# Tuning a minibinder against an Acidithiobacillus protein

The target is a conserved domain protein from Acidithiobacillus, possibly just one domain of it: MPTLDNPAIRTPTAAMLAGVTTRSILRWIEDGTMTGEQCAGRRGATDVVWKVALDSLKGRIPLTLDEQIVQHIIHADEGDPAAKNALGLSFYAAGQYSIAAGWFEAAARQGHVDAMDWLGNCYLKGQGVSRDKALGLKWLSEAAAHGHAVAQHRVDALLPG

The starting design is a minibinder of 93 residues: SSKKEQIEVLKKLIKLFEEAVEELEKRNIEKTEEIIKEIKEEVKKLNDSYRKIKRKANSAVKLFKPDSEESILSNKELFKDFVEMIKERLKKD

Here is the predicted structure of the unmutated complex.
């Protein structure tokens, strides 16, 4: 049973936290390695989704969880791009760049401007992603177009003259 | 100023920015602000040969805003990027 003390999250969120595929999450539920439950989706009983008990996932998350991070996980699972960016920062600060870049991308695709800057930085430096200067510049330019001053600084540093 | 004097300014800027990163990691904001004041004065000594570096240094310190964990991380990354830029320039000079 999901509770505030042991929240349950959807398999895509679980996969992103553990740095694996949703297929891996589902396989672990099926073989009993991880605790999961089927829940009705937003469209009722015919729209079934899997949820994972966070406590059973914790050992596979390469980040020490505190109450604040757990709240960010819950809100990110609910679709909040600010919470997704906050998770990206927590993983980034912990040196988990691949997982961090995934969270920044999820937030950036929802229009979160700070996440665009961080994701662009990840591509410029090859942190958690293959280094890609063109893609990094594209994300930084989009952040700069929304008034992000640090992203504008990074764009200016990359352009000739 | 001579090219030799300009190189010494660049070396001092590396040291100051590296010290600023260290103090930011410790969350010593007051000390970091003191270092930034020294950076601003040192940047004024750069001549037109280093115009791009001068602009980037001034921009990096202008963007200094240690009001959240996100901004502290962002400021540290900017300062580190600037240090690497100067080090690459010094290899060519």
């Amino acid at each position: 049973m999901p509770t505030l003390d042991n929240p349950a999250i959807r398999t895509p969120t679980a996969a992103m936290l553990a740095g694996v595929t949703t297929r891996s999450i589902l396989r672990w539920i099926e073989d009993g390695t991880m605790t999961g439950e089927q829940c009705a989706g937003r469209r009722g009983a015919t729209d079934v989704v899997w949820k994972v008990a966070l406590d059973s996932l914790k050992g596979r998350i390469p980040l020490t969880l505190d109450e604040q991070i757990v709240q960010h996980i819950i809100h990110a699972d609910e679709g909040d791009p600010a919470a997704k960016n906050a998770l990206g920062l927590s993983f980034y600060a912990a040196g988990q760049y691949s997982i961090a870049a995934g969270w920044f991308e999820a937030a950036a695709r929802q229009g979160h401007v700070d996440a665009m800057d961080w994701l662009g930085n990840c591509y410029l430096k090859g942190q958690g992603v293959s280094r890609d200067k063109a893609l990094g510049l594209k994300w930084l330019s989009e952040a700069a177009a929304h008034g992000h001053a640090v992203a504008q600084h990074r764009v200016d540093a990359l352009l000739p003259g | 100023s001579s090219k030799k004097e300009q190189i010494e300014v660049l070396k001092k800027l590396i040291k100051l920015f590296e010290e600023a990163v260290e103090e930011l990691e410790k969350r010593n904001i007051e000390k970091t602000e003191e270092i930034i004041k020294e950076i601003k004065e040192e940047v004024k000594k750069l001549n037109d040969s280093y115009r791009k570096i001068k602009r980037k240094a001034n921009s990096a310190v202008k963007l200094f805003k240690p009001d959240s964990e996100e901004s502290i991380l962002s400021n540290k990354e900017l300062f580190k990027d600037f240090v690497e830029m100067i080090k690459e320039r010094l290899k060519k000079d």

The site on the target is mostly helical. It offers nonpolar and aromatic surface at L89, Y92, A93, W118, A149, V150 and A157, along with polar N85, N121 and H153. It also carries both charges, negative at D114 and D117 and positive at K125 and R154. Target residues L159 and G161 lie in a loop at the end of the chain. The binder faces this surface with its helices 3 and 4.

Each mutant carries one substitution and is compared with the parent, meaning the best design so far. Every structure and outcome here is computed, and none has been measured in a lab.

## Mutant 1: E70K

Problem: Binder E70, in helix 4, hydrogen bonds to target N85 and W118 and rests against L89 and the like-charged D114. What happens when E70K reverses its charge?

Solution: Predicted binding is far weaker, and the binder can no longer be placed reliably. Lysine might seem a natural partner for target D114, but it is long and cannot accept hydrogen bonds, so it probably fits poorly among these polar groups.

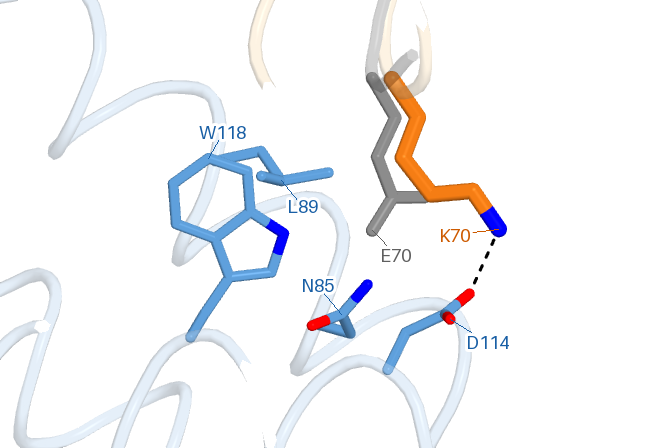
E70K beside target N85, L89, D114 and W118, with the old side chain in gray, the new one in orange and target residues in blue. Here and below, any dashes link polar atoms that lie close in one sampled model; the text counts only contacts that most of the models share.

## Mutant 2: L63F

Problem: In binder helix 3, L63 nestles against target A149, V150 and H153. How does this patch respond to the aromatic ring of L63F?

Solution: The mutant underperforms badly in silico, with no well-defined bound arrangement. Phenylalanine keeps the position hydrophobic, so the likely difficulty is fitting a broad, rigid ring where leucine sits.

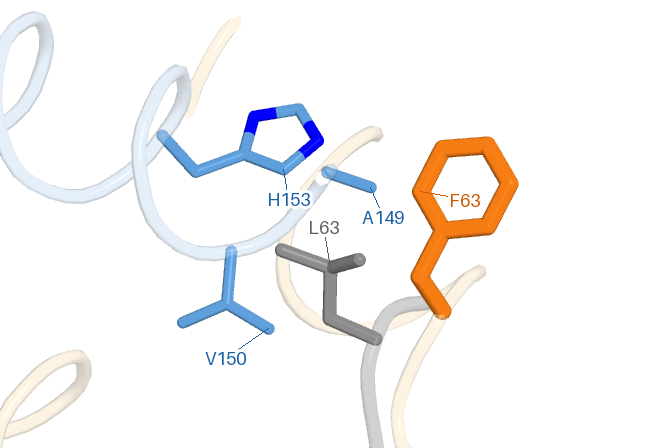
L63F with target A149, V150 and H153.

## Mutant 3: S59L

Problem: Binder S59, also in helix 3, hydrogen bonds to target H153. What comes of trading its hydroxyl for nonpolar bulk with S59L?

Solution: The result is a large predicted loss, and the binder's position becomes uncertain. Leucine's side chain cannot hydrogen bond and needs more room, and either difference could be responsible.

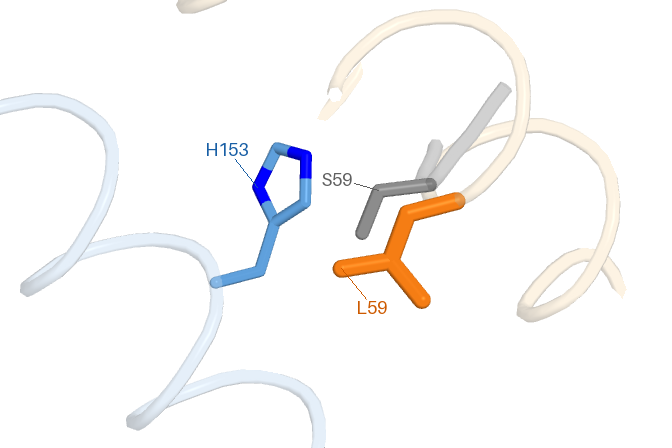
S59L next to target H153.

## Mutant 4: R55K

Problem: R55, in binder helix 3, only grazes the target's last residue, G161. Does R55K, which keeps the positive charge, make a difference?

Solution: Predicted binding is about the same, and the parent stays. K55 has no lasting contact with the target, while binder E77 picks up contact with target W118. The arginine's light touch seems to count for little.

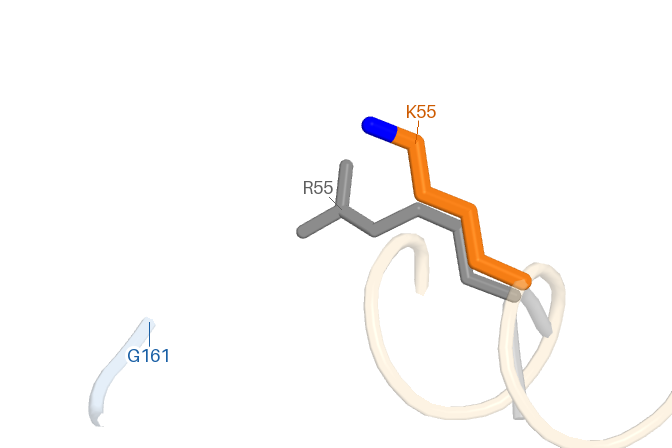
R55K near target G161.

## Mutant 5: E70N

Problem: Binder E70 hydrogen bonds to target N85 and W118, touches L89 and holds its negative charge close to D114. How does the shorter, neutral amide of E70N fare?

Solution: It outperforms the starting design in silico and becomes the parent. N70 keeps the bonds to target N85 and W118 and the contact with L89, and it now hydrogen bonds to D114 too. An amide both donates and accepts hydrogen bonds, which probably lets it relieve the repulsion while preserving the network.

Elsewhere, binder K56 gains a hydrogen bond to the backbone of target A157. Binder L73 and E77 settle against target L89 and W118 respectively, while binder S74 eases off that tryptophan.

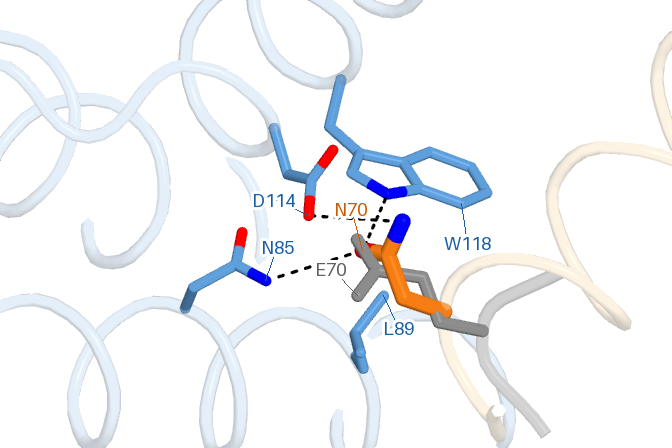
E70N among target N85, L89, D114 and W118.

## Mutant 6: S74K

Problem: Binder S74, in helix 4, lightly brushes target D117, W118, V150 and R154. What does the long, positive side chain of S74K do here?

Solution: It is computed to be strongly unfavorable. K74 forms salt bridges with target D114 and D117, bonds to the D114 backbone and contacts W118, H148 and V150. However, hydrogen bonds are lost from binder N70 to target N85 and from binder K56 to target A157. Making room for lysine may strain the surrounding interface.

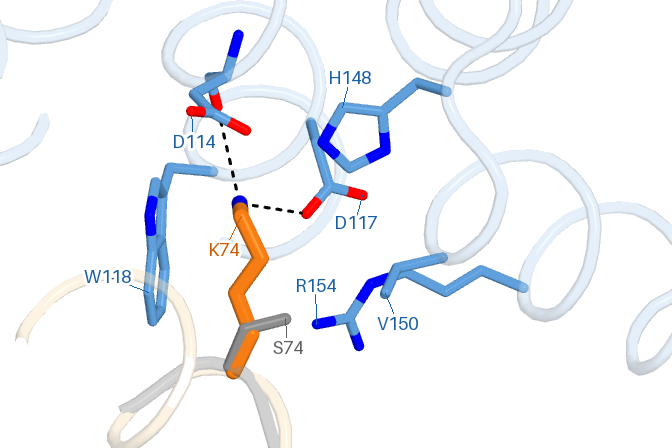
S74K with target D114, D117, W118, H148, V150 and R154.

## Mutant 7: A60F

Problem: Binder A60, in helix 3, makes only glancing contact with target H153. What follows when A60F puts a large ring there?

Solution: The mutant is a far poorer predicted binder, and no dependable complex emerges. The space beside the alanine is probably too small for phenylalanine.

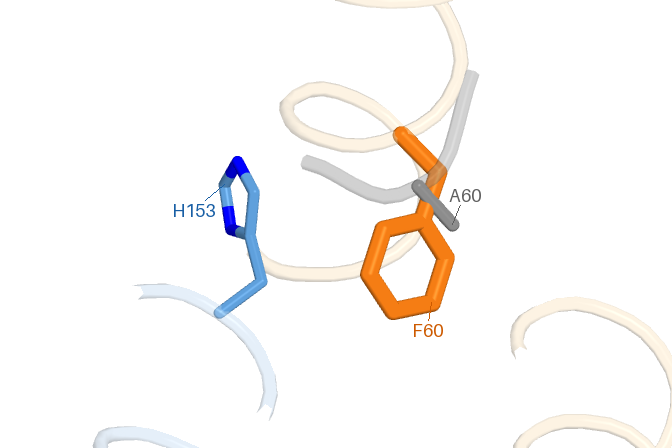
A60F beside target H153.

## Mutant 8: R55T

Problem: In the current parent, binder R55 hydrogen bonds to the backbone of target G161. What is the effect of R55T, with its short, uncharged side chain?

Solution: The substitution is neutral in silico and is not kept. T55 makes no consistent target contact, and binder K56 loses its bond to target A157. Neither backbone hydrogen bond appears essential.

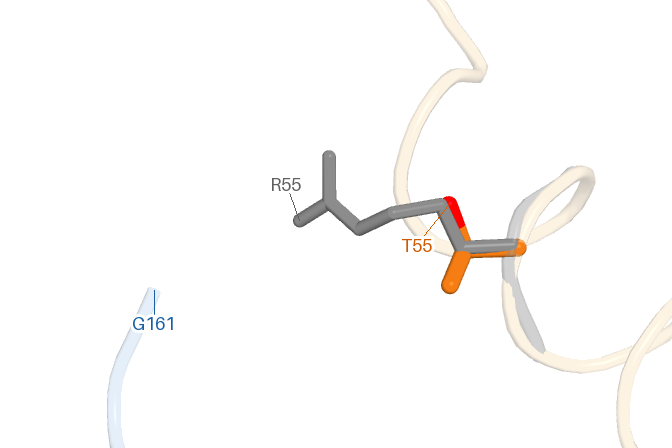
R55T near target G161.

## Mutant 9: R55S

Problem: R55S replaces the same binder arginine, bonded to the target G161 backbone, with the still smaller serine. Does the prediction move?

Solution: Predicted binding is essentially unchanged, so the parent keeps R55. Serine does not engage the target steadily, and the bond from binder K56 to target A157 again disappears. With lysine, threonine and serine all tolerated, position 55 looks peripheral.

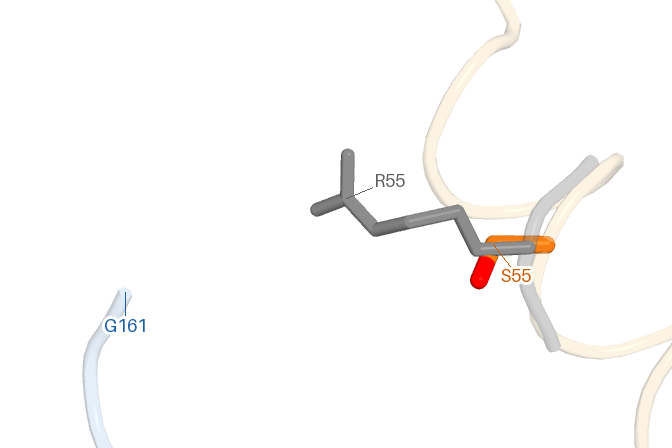
R55S near target G161.

## Mutant 10: D81N

Problem: Binder D81, in helix 4, forms salt bridges with target K125 and R154. What happens when D81N keeps the shape but removes the charge?

Solution: A large predicted loss follows, leaving the binding mode unresolved. Because the two side chains are so close in size, the negative charge is very likely what this basic part of the target needs.

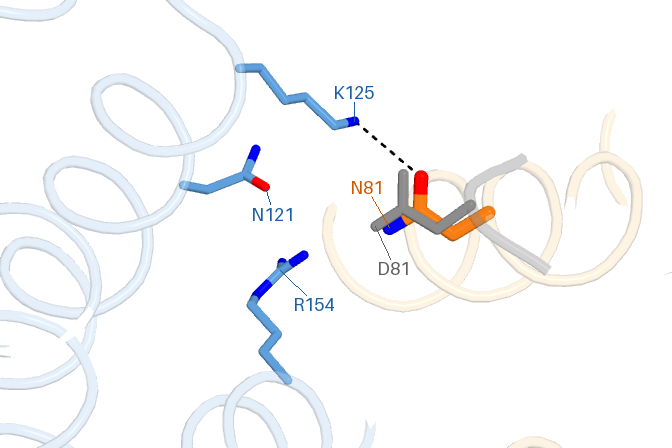
D81N with target N121, K125 and R154.

## Mutant 11: E77K

Problem: One turn away, binder E77 forms a salt bridge with target K125, hydrogen bonds to Y92 and lies against Y92 and W118. How does the charge reversal E77K play out?

Solution: Predicted binding is much weaker, with no trustworthy placement of the binder. Lysine would face target K125 with a like charge, probably turning attraction into repulsion, and it may also forfeit the bond to target Y92.

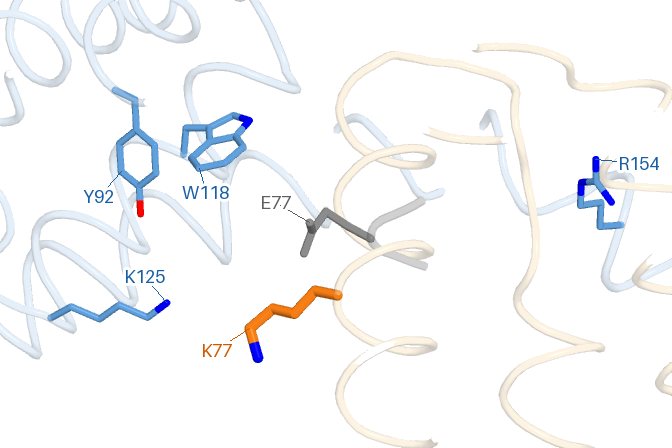
E77K with target Y92, W118, K125 and R154.

## Mutant 12: S74L

Problem: Binder S74 sits just within reach of target D117, W118, V150 and R154. How do these neighbors receive the hydrophobic side chain of S74L?

Solution: The mutant underperforms by a wide margin in silico. L74 does pack against target W118 and V150, while binder R55 and K56 lose their bonds to the target backbone. Those bonds also vanish in R55T and R55S at no evident cost, so they hardly explain the result. Since lysine and leucine both fare poorly, size is the likelier problem.

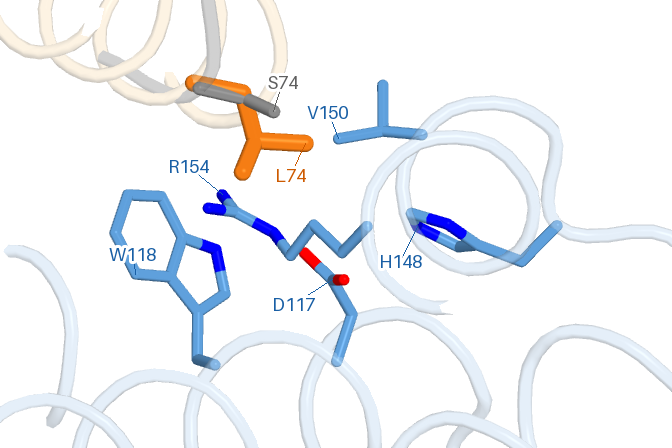
S74L with target D117, W118, H148, V150 and R154.

## Mutant 13: L63Y

Problem: Binder L63 covers target A149, V150 and H153. What changes when L63Y brings in a ring tipped with a hydroxyl?

Solution: The substitution is computed to be highly unfavorable. Y63 still meets target A149 and H153 but no longer packs against V150. Together with L63F, this suggests that the patch suits a branched aliphatic side chain better than a flat ring.

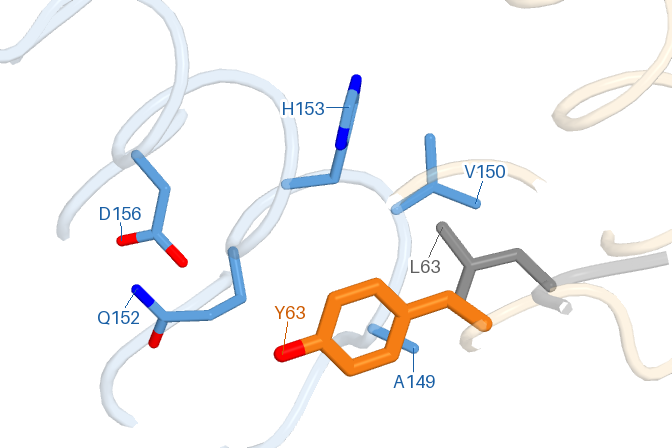
L63Y with target A149, V150, Q152, H153 and D156.

## Mutant 14: K56N

Problem: Binder K56, in helix 3, leans on target A157 and hydrogen bonds to its backbone. Where does the shorter, neutral K56N leave the design?

Solution: Predicted binding is stronger, and K56N joins E70N in the parent. N56 only skims target H153 and A157, while binder K52 gains a hydrogen bond to the backbone of target L159. The smaller residue may let the helix sit more comfortably by the target's terminal loop, though its own contacts do not explain the gain.

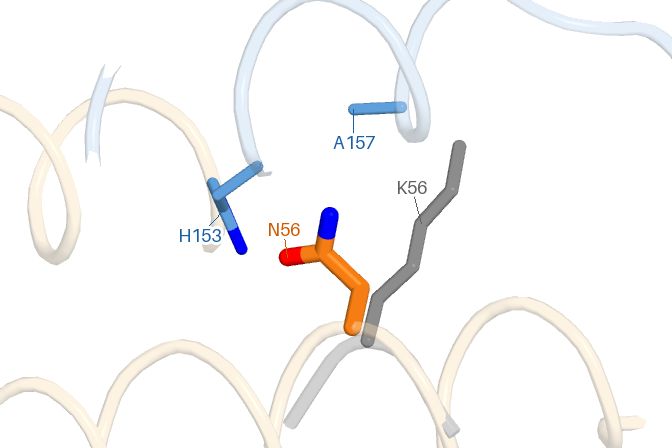
K56N beside target H153 and A157.

## Mutant 15: A60V

Problem: Binder A60 still has only marginal contact with target H153. What does A60V, a modest step up in nonpolar size, do?

Solution: It brings a predicted gain and is carried forward. V60 also touches target H153 only lightly, and binder L78 loses its packing against target H153 and R154, so the contacts offer no clear reason. Valine may fill a small space that cannot hold phenylalanine.

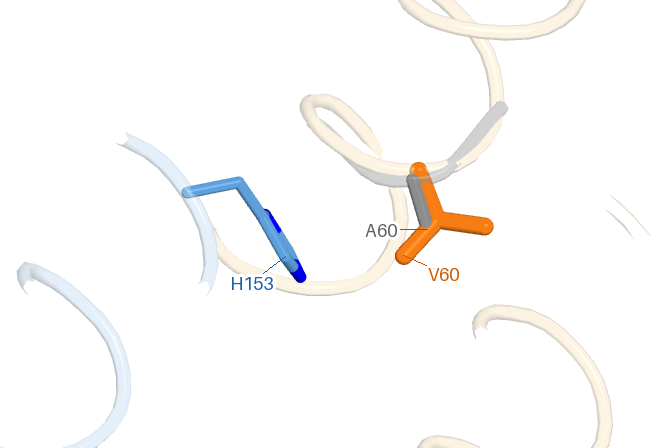
A60V beside target H153.

## Mutant 16: E69Y

Problem: Binder E69, in helix 4, scarcely reaches target L89. How does E69Y, swapping an acid for an aromatic ring, compare?

Solution: Mutant and parent are about level in silico, so E69 stays. Y69 does rest against target L89, but this added contact apparently contributes little overall.

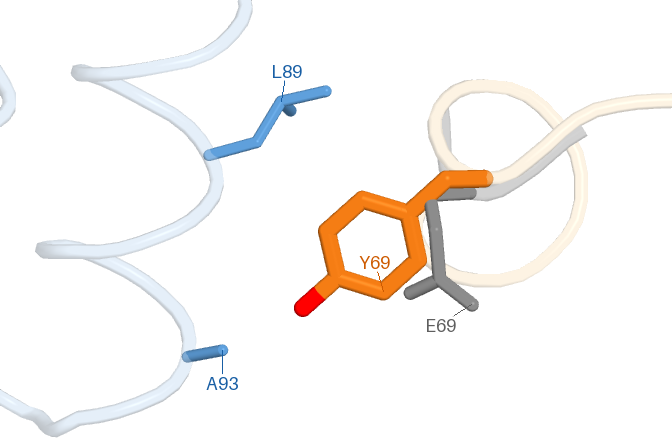
E69Y with target L89 and A93.

## Mutant 17: V60E

Problem: Binder V60 lies at the fringe of target H153. What happens when V60E puts a carboxylate near that histidine?

Solution: The mutant is a much poorer predicted binder and has no convincing docked position. Glutamate is longer than valine and costly to shield from water, so the result fits the idea of a confined spot suited to small nonpolar residues.

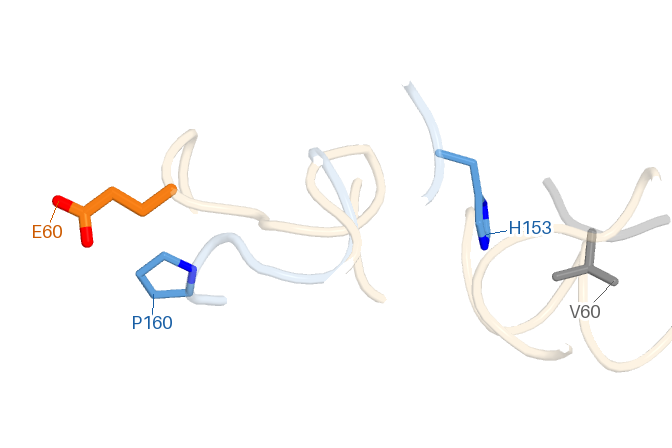
V60E laid onto the parent's pose, with target H153 and P160.

## The resulting design

The best design carries E70N, K56N and A60V: SSKKEQIEVLKKLIKLFEEAVEELEKRNIEKTEEIIKEIKEEVKKLNDSYRKIKRNANSVVKLFKPDSENSILSNKELFKDFVEMIKERLKKD

It is a far better predicted binder than the starting design, and its interface is modelled with confidence.

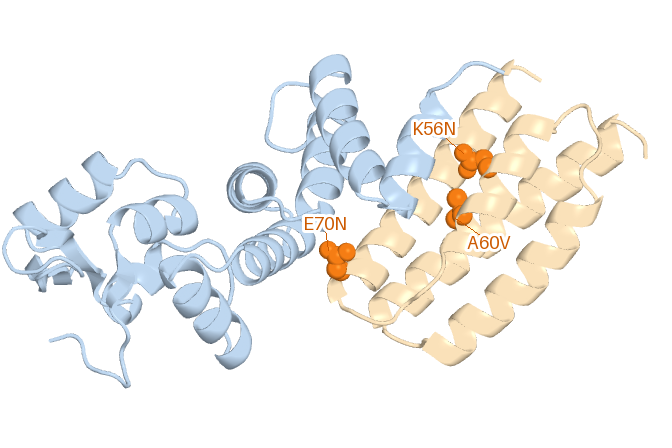
The final complex, with the target in pale blue, the binder in pale orange and the side chains that differ from the start as orange spheres.

## What this target wants from a binder

On binder helix 4, the predictions favor a neutral amide at position 70, where it can hydrogen bond to target N85, D114 and W118. They favor acids at binder positions 77 and 81, the first pairing with target K125 and the second with K125 and R154. Binder L73 packs against target L89, A93 and W118, and binder L78 against target V150, although neither leucine is tested by substitution.

On binder helix 3, the predictions favor leucine at 63 for the target's A149, V150 and H153 patch, and serine at 59 to bond with that histidine. Asparagine is preferred over lysine at binder position 56, and valine over alanine at 60. Binder positions 55 and 69 tolerate the substitutions tried.

The predictions argue against giving the binder lysine at 70 or 77, a neutral amide at 81, aromatic rings at 60 or 63, glutamate at 60, or leucine at 59. They also favor keeping position 74 small: both larger residues tried there make new contacts, yet predicted binding is far weaker.